Tuning an antibody Fv against the ribonuclease P protein component

An arginine projects from a strand of the ribonuclease P protein component from Balneolaceae and hydrogen-bonds to the backbone of an antibody loop. Around it lie the strands, helices and loops that make up this Fv's binding site. All structures and outcomes here are computed rather than measured, so real binding may differ.

Target: MREKEPSNHTDSPDRRFTLSKSHILRGRRNFEELFSSSSLLTSKEVNLRYRTYPNADKNVLVGFIAPKKIGNAVKRIRTKRLLREAYRLNQHIITELPEITEMGLHYVFMAKHANLTFDMAERSVTDLLKQLRSTLTSKPSPI

Starting Fv: VH: QITLKESGPTLVKPTQTLTLTCTFSGFSLSDKGYAVSWIRQPPGKALEWLALINGFDAKDNNPSLKSRLTVTKDTSKNQVVLTMTNMDPVDTATYYCARSINNNGFDYWGQGTLVTVSS VL: DIQMTQSPSSLSTSVGDRVTITCRASQGIYFGLAWYQQKPGKAPKLLIYEASKLQSGVASRFSGSGSGTDFTFTISSLQPEDVATYFCQQYFFTPLTFGQGTKLEIK

Modelled complex:
């Protein structure tokens, strides 16, 4: 399964590539709640922080951060756009999982630097989404 | 219960490659929430994070040293290996491996091994 | 990289006194901060994570507070065994970075 990841931009019936504002994590309080108890996944160009919630009313929400340390405002805005686009085209890796219908999930992609091409962003975002999928679908060890 | 231990040479000549092994027990990198990091501390100085590897084979390293560092793992042996090329006397430090859960700090550390780089 | 600056660099005080150490991040790190104790020749010991959560098995006289860029570590009543170097570490962004440390001594 892990060795046969879906190709990016695969045409699939019912696959969604839109990313509306209602699926974006917004508001200082929501970010603070996420970051008060989050888990980190790492990749070459991008890190991911995520938190699961037992209440599905929390929905599946995504955020994007370009920290000040990576560059000026113009570079940070471009970087966030690249991450958002990379996620938008590959979100199905997470959003099509049956496991997420029973929980809330908030996750934020965080750029490590501002010199990303789209291909670099897409590889890192896809890698992180696959790591997250594996985490969400793993069984706990028996007692 | 949970232990980590660093092993490898304690004396290295300048330009040589250092290889350190972290052997741990009480947890496994087959559990995706764990990561093992390498951290060093020059005598009397601050700790410096070098690299990590997790259960997904995801790796991250300190960009100031990125071309010199390689980290690998053998999950079946509960080992993580650090390779650092082109050693220099400024790399003299105590080297630690340490575990993290969900990246919430390093809750278990090895005892450390002092590596001296000298002619 | 996120620079972590501690204050003071060293501190000498008496058994029973309240100790306060501060840590400042060069950029916001929300709650991604840990505090460690390190005695000479020993590996660091985790005391506080997520800025304010006490690690299991750590004495309740240790506490932490803060978020964003400004963090405080407190020992409510100093004990003889608390002589050590204390340092903060941010783990919100990679590379992970540590403060330079505060050496705590007893008068």
């Amino acid at each position: 399964m892990r060795e046969k990841e879906p190709s990016n931009h695969t045409d699939s019936p019912d696959r969604r590539f839109t990313l509306s504002k209602s699926h974006i994590l917004r508001g200082r309080r929501n970010f603070e709640e996420l970051f008060s108890s989050s888990s980190l996944l790492t990749s070459k160009e991008v890190n991911l922080r995520y938190r699961t919630y037992p209440n599905a009313d929390k929905n599946v929400l995504v955020g994007f951060i370009a920290p000040k340390k990576i560059g000026n405002a113009v570079k940070r805005i471009r970087t966030k756009r690249l991450l958002r686009e990379a996620y938008r085209l590959n979100q199905h890796i997470i959003t099509e999982l049956p496991e997420i219908t029973e929980m809330g999930l908030h996750y934020v992609f965080m750029a490590k630097h501002a010199n990303l091409t789209f291909d670099m962003a897409e590889r890192s975002v896809t890698d992180l989404l696959k790591q997250l999928r594996s985490t969400l679908t793993s069984k706990p060890s028996p007692i | 219960q949970i232990t980590l231990k660093e092993s490898g040479p304690t004396l290295v000549k300048p330009t040589q490659t250092l290889t350190l092994t972290c052997t741990f027990s009480g947890f496994s990198l087959s559990d995706k929430g764990y990561a093992v990091s390498w951290i060093r501390q020059p005598p009397g100085k601050a700790l410096e994070w070098l690299a990590l590897i997790n259960g997904f084979d995801a790796k991250d390293n300190n960009p100031s040293l990125k071309s010199r560092l390689t980290v690998t793992k053998d999950t079946s042996k509960n080992q993580v290996v650090l390779t650092m090329t082109n050693m220099d006397p400024v790399d003299t430090a105590t080297y630690y491996c340490a575990r993290s859960i969900n990246n919430n700090g390093f809750d278990y550390w090895g005892q450390g091994t002092l590596v001296t780089v000298s002619s | 990289d996120i620079q972590m600056t501690q204050s003071p660099s060293s501190l000498s005080t008496s058994v029973g006194d309240r100790v306060t150490i501060t840590c400042r991040a060069s950029q916001g790190i929300y709650f991604g901060l840990a505090w460690y104790q390190q005695k000479p020749g020993k590996a660091p010991k985790l005391l506080i994570y997520e800025a304010s959560k006490l690690q299991s098995g750590v004495a309740s006289r240790f506490s932490g507070s803060g978020s964003g860029t400004d963090f405080t570590f407190t020992i409510s009543s100093l004990q003889p065994e608390d002589v050590a170097t204390y340092f903060c570490q941010q783990y919100f962004f990679t590379p992970l970075t540590f403060g330079q440390g505060t050496k705590l001594e007893i008068k």

Residues are numbered sequentially along each chain, not by an antibody scheme, and the binder's chains are marked VH and VL. The arginine is target R49. It bonds to the backbone of VL Y91 and VL F92, while VL Y30 lies against target F31, E32 and F35. The VH loops reach target S39 through T42, along with K112, Q131 and S134. Each mutant is built on the running best and compared with it.

VL F31S, in CDR-L1, comes out level with the starting design and is not kept. The phenylalanine rests on target S36, whereas serine only grazes target F35 and S36. Contacts elsewhere are both gained and lost, so the ring either contributes little or is compensated for.

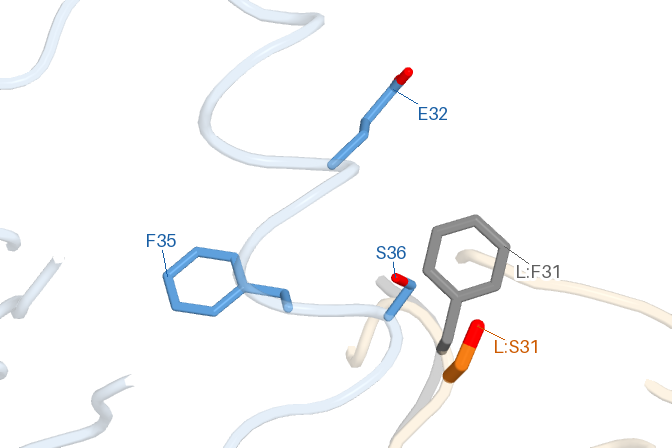
VL F31S is shown with the old side chain in gray, the new one in orange, and target E32, F35 and S36 in blue. Throughout, dashed lines are the polar contacts of just the one model drawn; only those that persist from model to model count as bonds in the text.

VH F56L, in CDR-H2, is expected to enhance affinity and becomes the running best. Leucine gives up target L41 but stays against the helical residues Q131 and S134. Meanwhile, VH K32 meets target T135 and VL T94 gains a backbone hydrogen bond to target N47. The smaller hydrophobic side chain may let the Fv settle more comfortably.

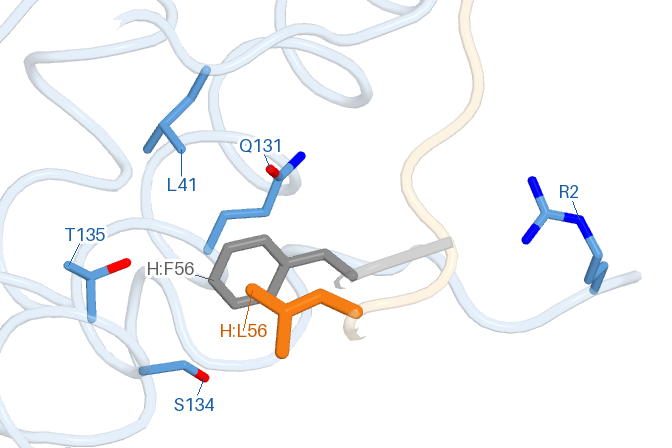
VH F56L is shown with target R2, L41, Q131, S134 and T135.

VH N104T in CDR-H3, combined with VL F92W in CDR-L3, comes out far behind in the prediction and is discarded. Threonine loses the asparagine's hydrogen bond to the backbone of target S38. Tryptophan preserves the phenylalanine's contacts with target F35, R49 and M110, and its loop neighbors newly reach target K112. Either the missing bond or the bulkier ring could be responsible, since neither mutation is tested alone.

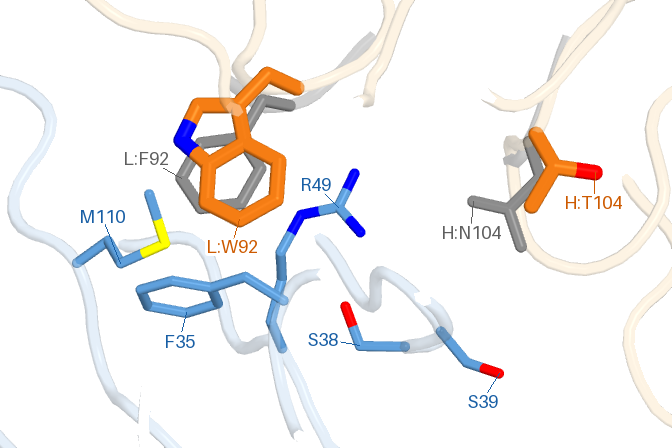
VL F92W and VH N104T appear with target F35, S38, S39, R49 and M110.

VH G33R, in CDR-H1, leaves predicted affinity about the same, so the running best stands. Glycine has no lasting target contact, while arginine reaches target I143. VH K32 trades target T135 for a hydrogen bond to S134, and VH L56 loses its contact with that serine. These changes may cancel out.

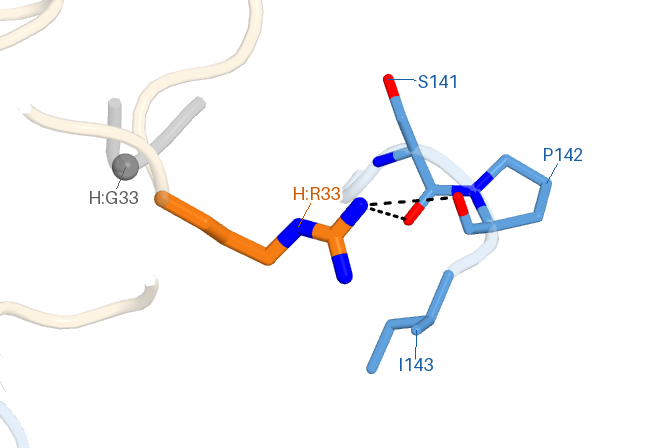
VH G33R is drawn with target S141, P142 and I143.

VH D31Y, also in CDR-H1, makes no clear difference to the prediction and is set aside. Aspartate skims target S141, and tyrosine lies against both S141 and P142. Covering more of this terminal loop apparently adds little, perhaps because chain ends tend to be mobile.

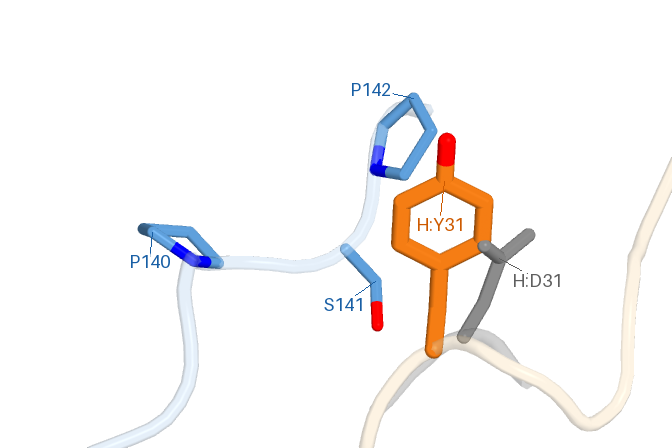
VH D31Y appears with target P140, S141 and P142.

VH D60Y, in CDR-H2, is expected to reduce affinity sharply and is dropped. The aspartate sits against target T42 and forms a salt bridge with target K112. Tyrosine is larger and uncharged, but the mutant cannot be placed reliably on the target, so its contacts are unknown.

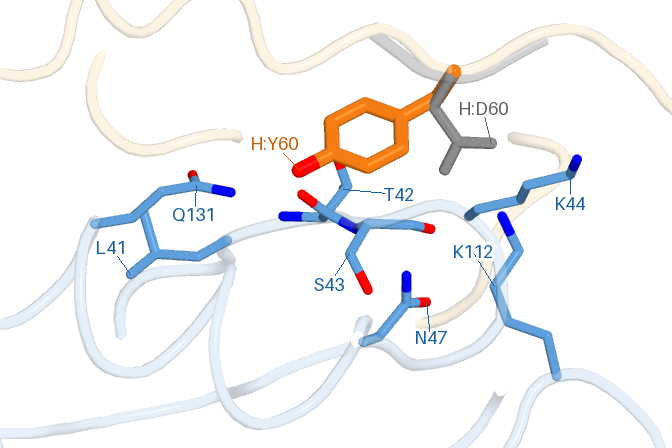
VH D60Y is laid onto the earlier design's pose, with target L41, T42, S43, K44, N47, K112 and Q131.

VH D60N falls far behind in the prediction too, and the aspartate stays. Again the modelled complex is too uncertain to read. Because asparagine has nearly the shape of aspartate without its charge, the result suggests that pairing with the positive target K112 is what matters.

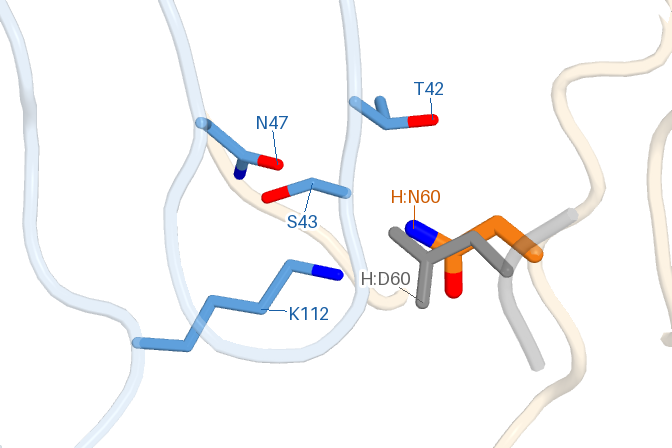
VH D60N is shown with target T42, S43, N47 and K112.

The mutant combining VH G33R with VL F31Y is expected to be a stronger binder, and both mutations enter the running best. Arginine contacts target I143 and hydrogen-bonds to the backbone of target S141. Tyrosine keeps a ring on target S36 and adds a hydrogen bond to target E32, which phenylalanine's side chain cannot make. Since VH G33R alone is neutral, the tyrosine probably makes the difference, though it may need the arginine to do so.

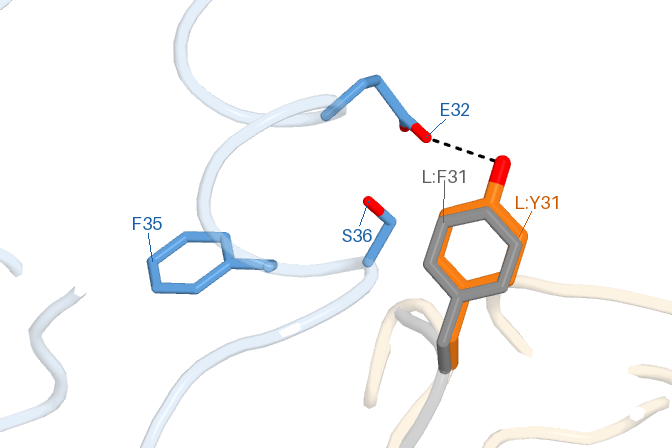
VL F31Y is drawn with target E32, F35 and S36.

VL L96F, in CDR-L3, comes out ahead in the prediction and is carried forward. Leucine makes no consistent target contact, but phenylalanine extends to target L40 on a strand. Covering this hydrophobic side chain plausibly outweighs the contact lost between VL E50 and target S37.

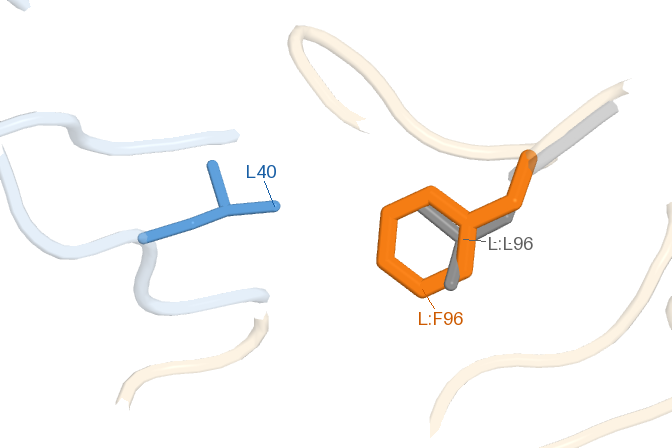
VL L96F appears with target L40.

With VL E50H, in CDR-L2, expected affinity holds steady and the running best is unchanged. Glutamate only brushes target S36, S37 and S38, and histidine brushes the first two. Neither engages these serines closely, which may explain why the charge matters little.

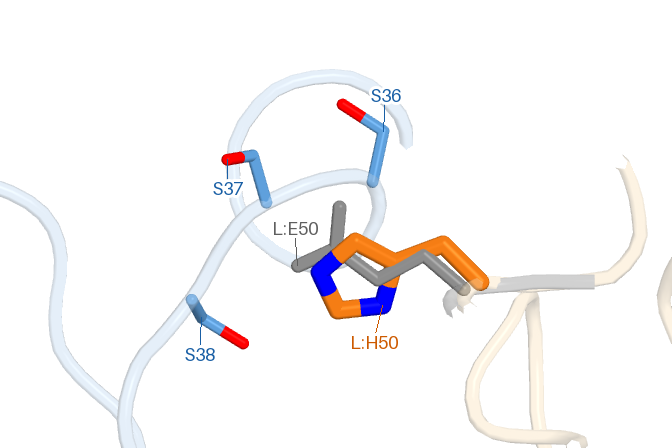
VL E50H is shown with target S36, S37 and S38.

VL P95H, in CDR-L3, is expected to give a weaker binder and is not adopted. Proline's faint contact with target K69 disappears, and VL Y30 loses its contact with target F31. Proline restricts the backbone, so its likely role is to hold the loop in shape for the residues around it.

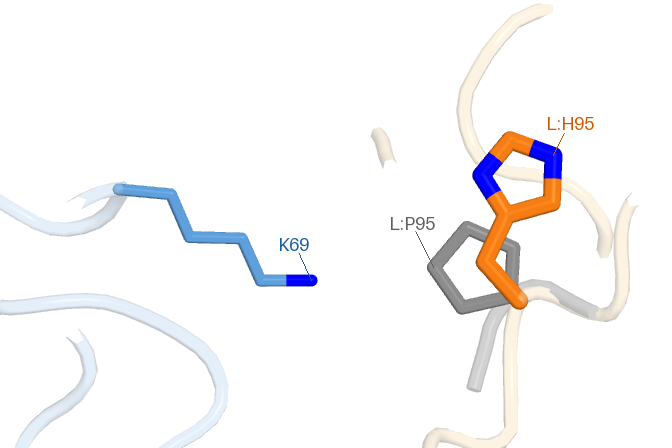
VL P95H is drawn with target K69.

VH K32E, in CDR-H1, roughly ties with the running best in the prediction and is left out. Both side chains touch and hydrogen-bond to target S134, and glutamate also bonds to target S138. Serine hydroxyls can donate or accept hydrogen bonds, which may be why either charge is tolerated.

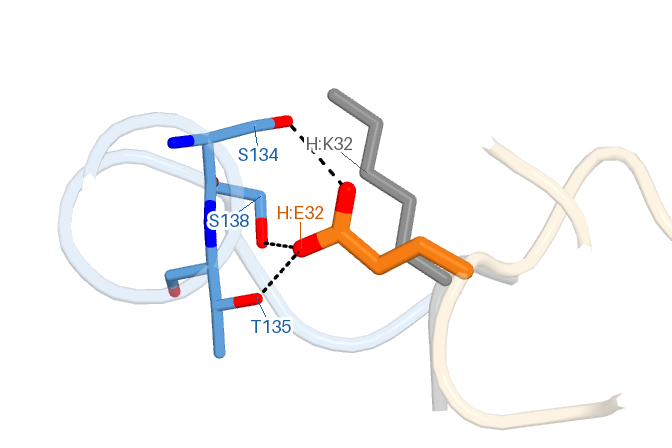
VH K32E appears with target S134, T135 and S138.

VL Q27N, in CDR-L1, is expected to bind about as well as the running best, which retains glutamine. The longer amide leans on target K69, while asparagine scarcely reaches target K68 and K69. That contact seems to carry little weight.

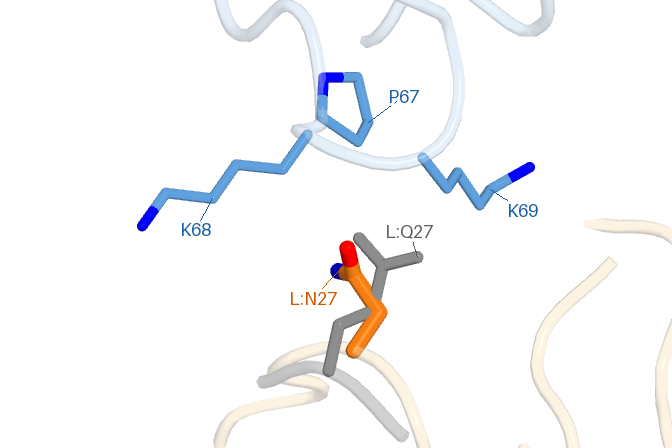
VL Q27N is shown with target P67, K68 and K69.

For VH Y34L, in CDR-H1, the prediction is essentially unchanged, and tyrosine remains. Its ring makes only glancing contact with target I143, and leucine finds no steady partner, so there is probably little to lose.

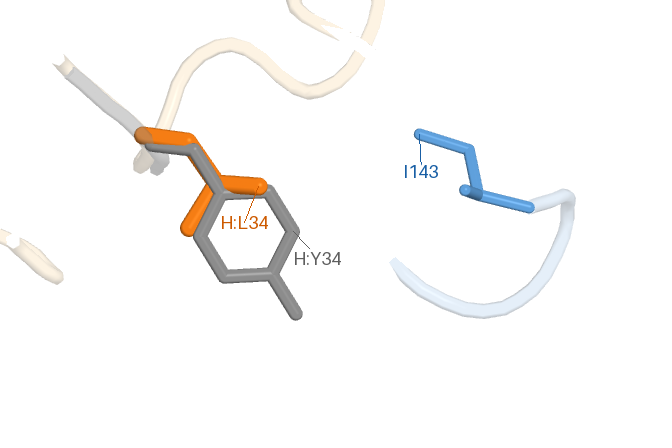
VH Y34L is drawn with target I143.

VH D60M, in CDR-H2, is expected to be a much weaker binder and is rejected. Methionine touches target K112 but cannot form a salt bridge. The contact with target T42 goes, as does the backbone hydrogen bond from VL T94 to target N47. Nonpolar contact with the lysine appears to be no substitute for an opposite charge.

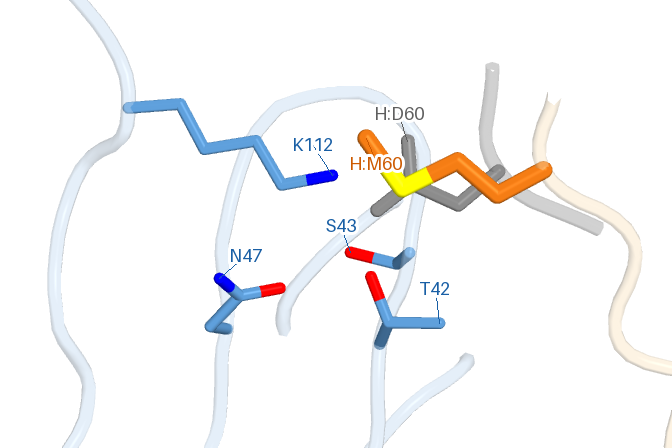
VH D60M appears with target T42, S43, N47 and K112.

The best design overall carries VH G33R, VH F56L, VL F31Y and VL L96F, and comes out far ahead of the start in the prediction, with a confidently modelled interface.

Final Fv: VH: QITLKESGPTLVKPTQTLTLTCTFSGFSLSDKRYAVSWIRQPPGKALEWLALINGLDAKDNNPSLKSRLTVTKDTSKNQVVLTMTNMDPVDTATYYCARSINNNGFDYWGQGTLVTVSS VL: DIQMTQSPSSLSTSVGDRVTITCRASQGIYYGLAWYQQKPGKAPKLLIYEASKLQSGVASRFSGSGSGTDFTFTISSLQPEDVATYFCQQYFFTPFTFGQGTKLEIK

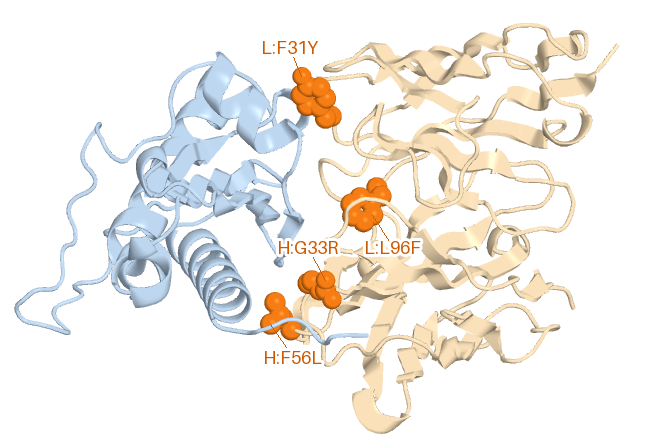
The final complex is shown with the target in pale blue, the binder in pale orange and the side chains that differ from the start as orange spheres.

Against this target, the predictions most clearly favor aspartate at VH 60, opposite target K112. They also favor aromatic side chains across VL: F92 on target F35, R49 and M110, F96 on target L40, Y30 on the helix bearing target F31, and Y31 offering a hydroxyl to target E32. Leucine is preferred to phenylalanine at VH 56, beside target Q131. In the model, VH N102, N103 and N104 hydrogen-bond to the target backbone at S38 and L40, and VL T94 bonds to target N47, though none is tested individually.

The predictions argue against neutral replacements for VH D60, histidine in place of VL P95, and the pairing of VH N104T with VL F92W. The single mutations tried at VH 31 to 34, VL 27 and VL 50 change little, so these positions appear to leave more freedom in the choice of side chain.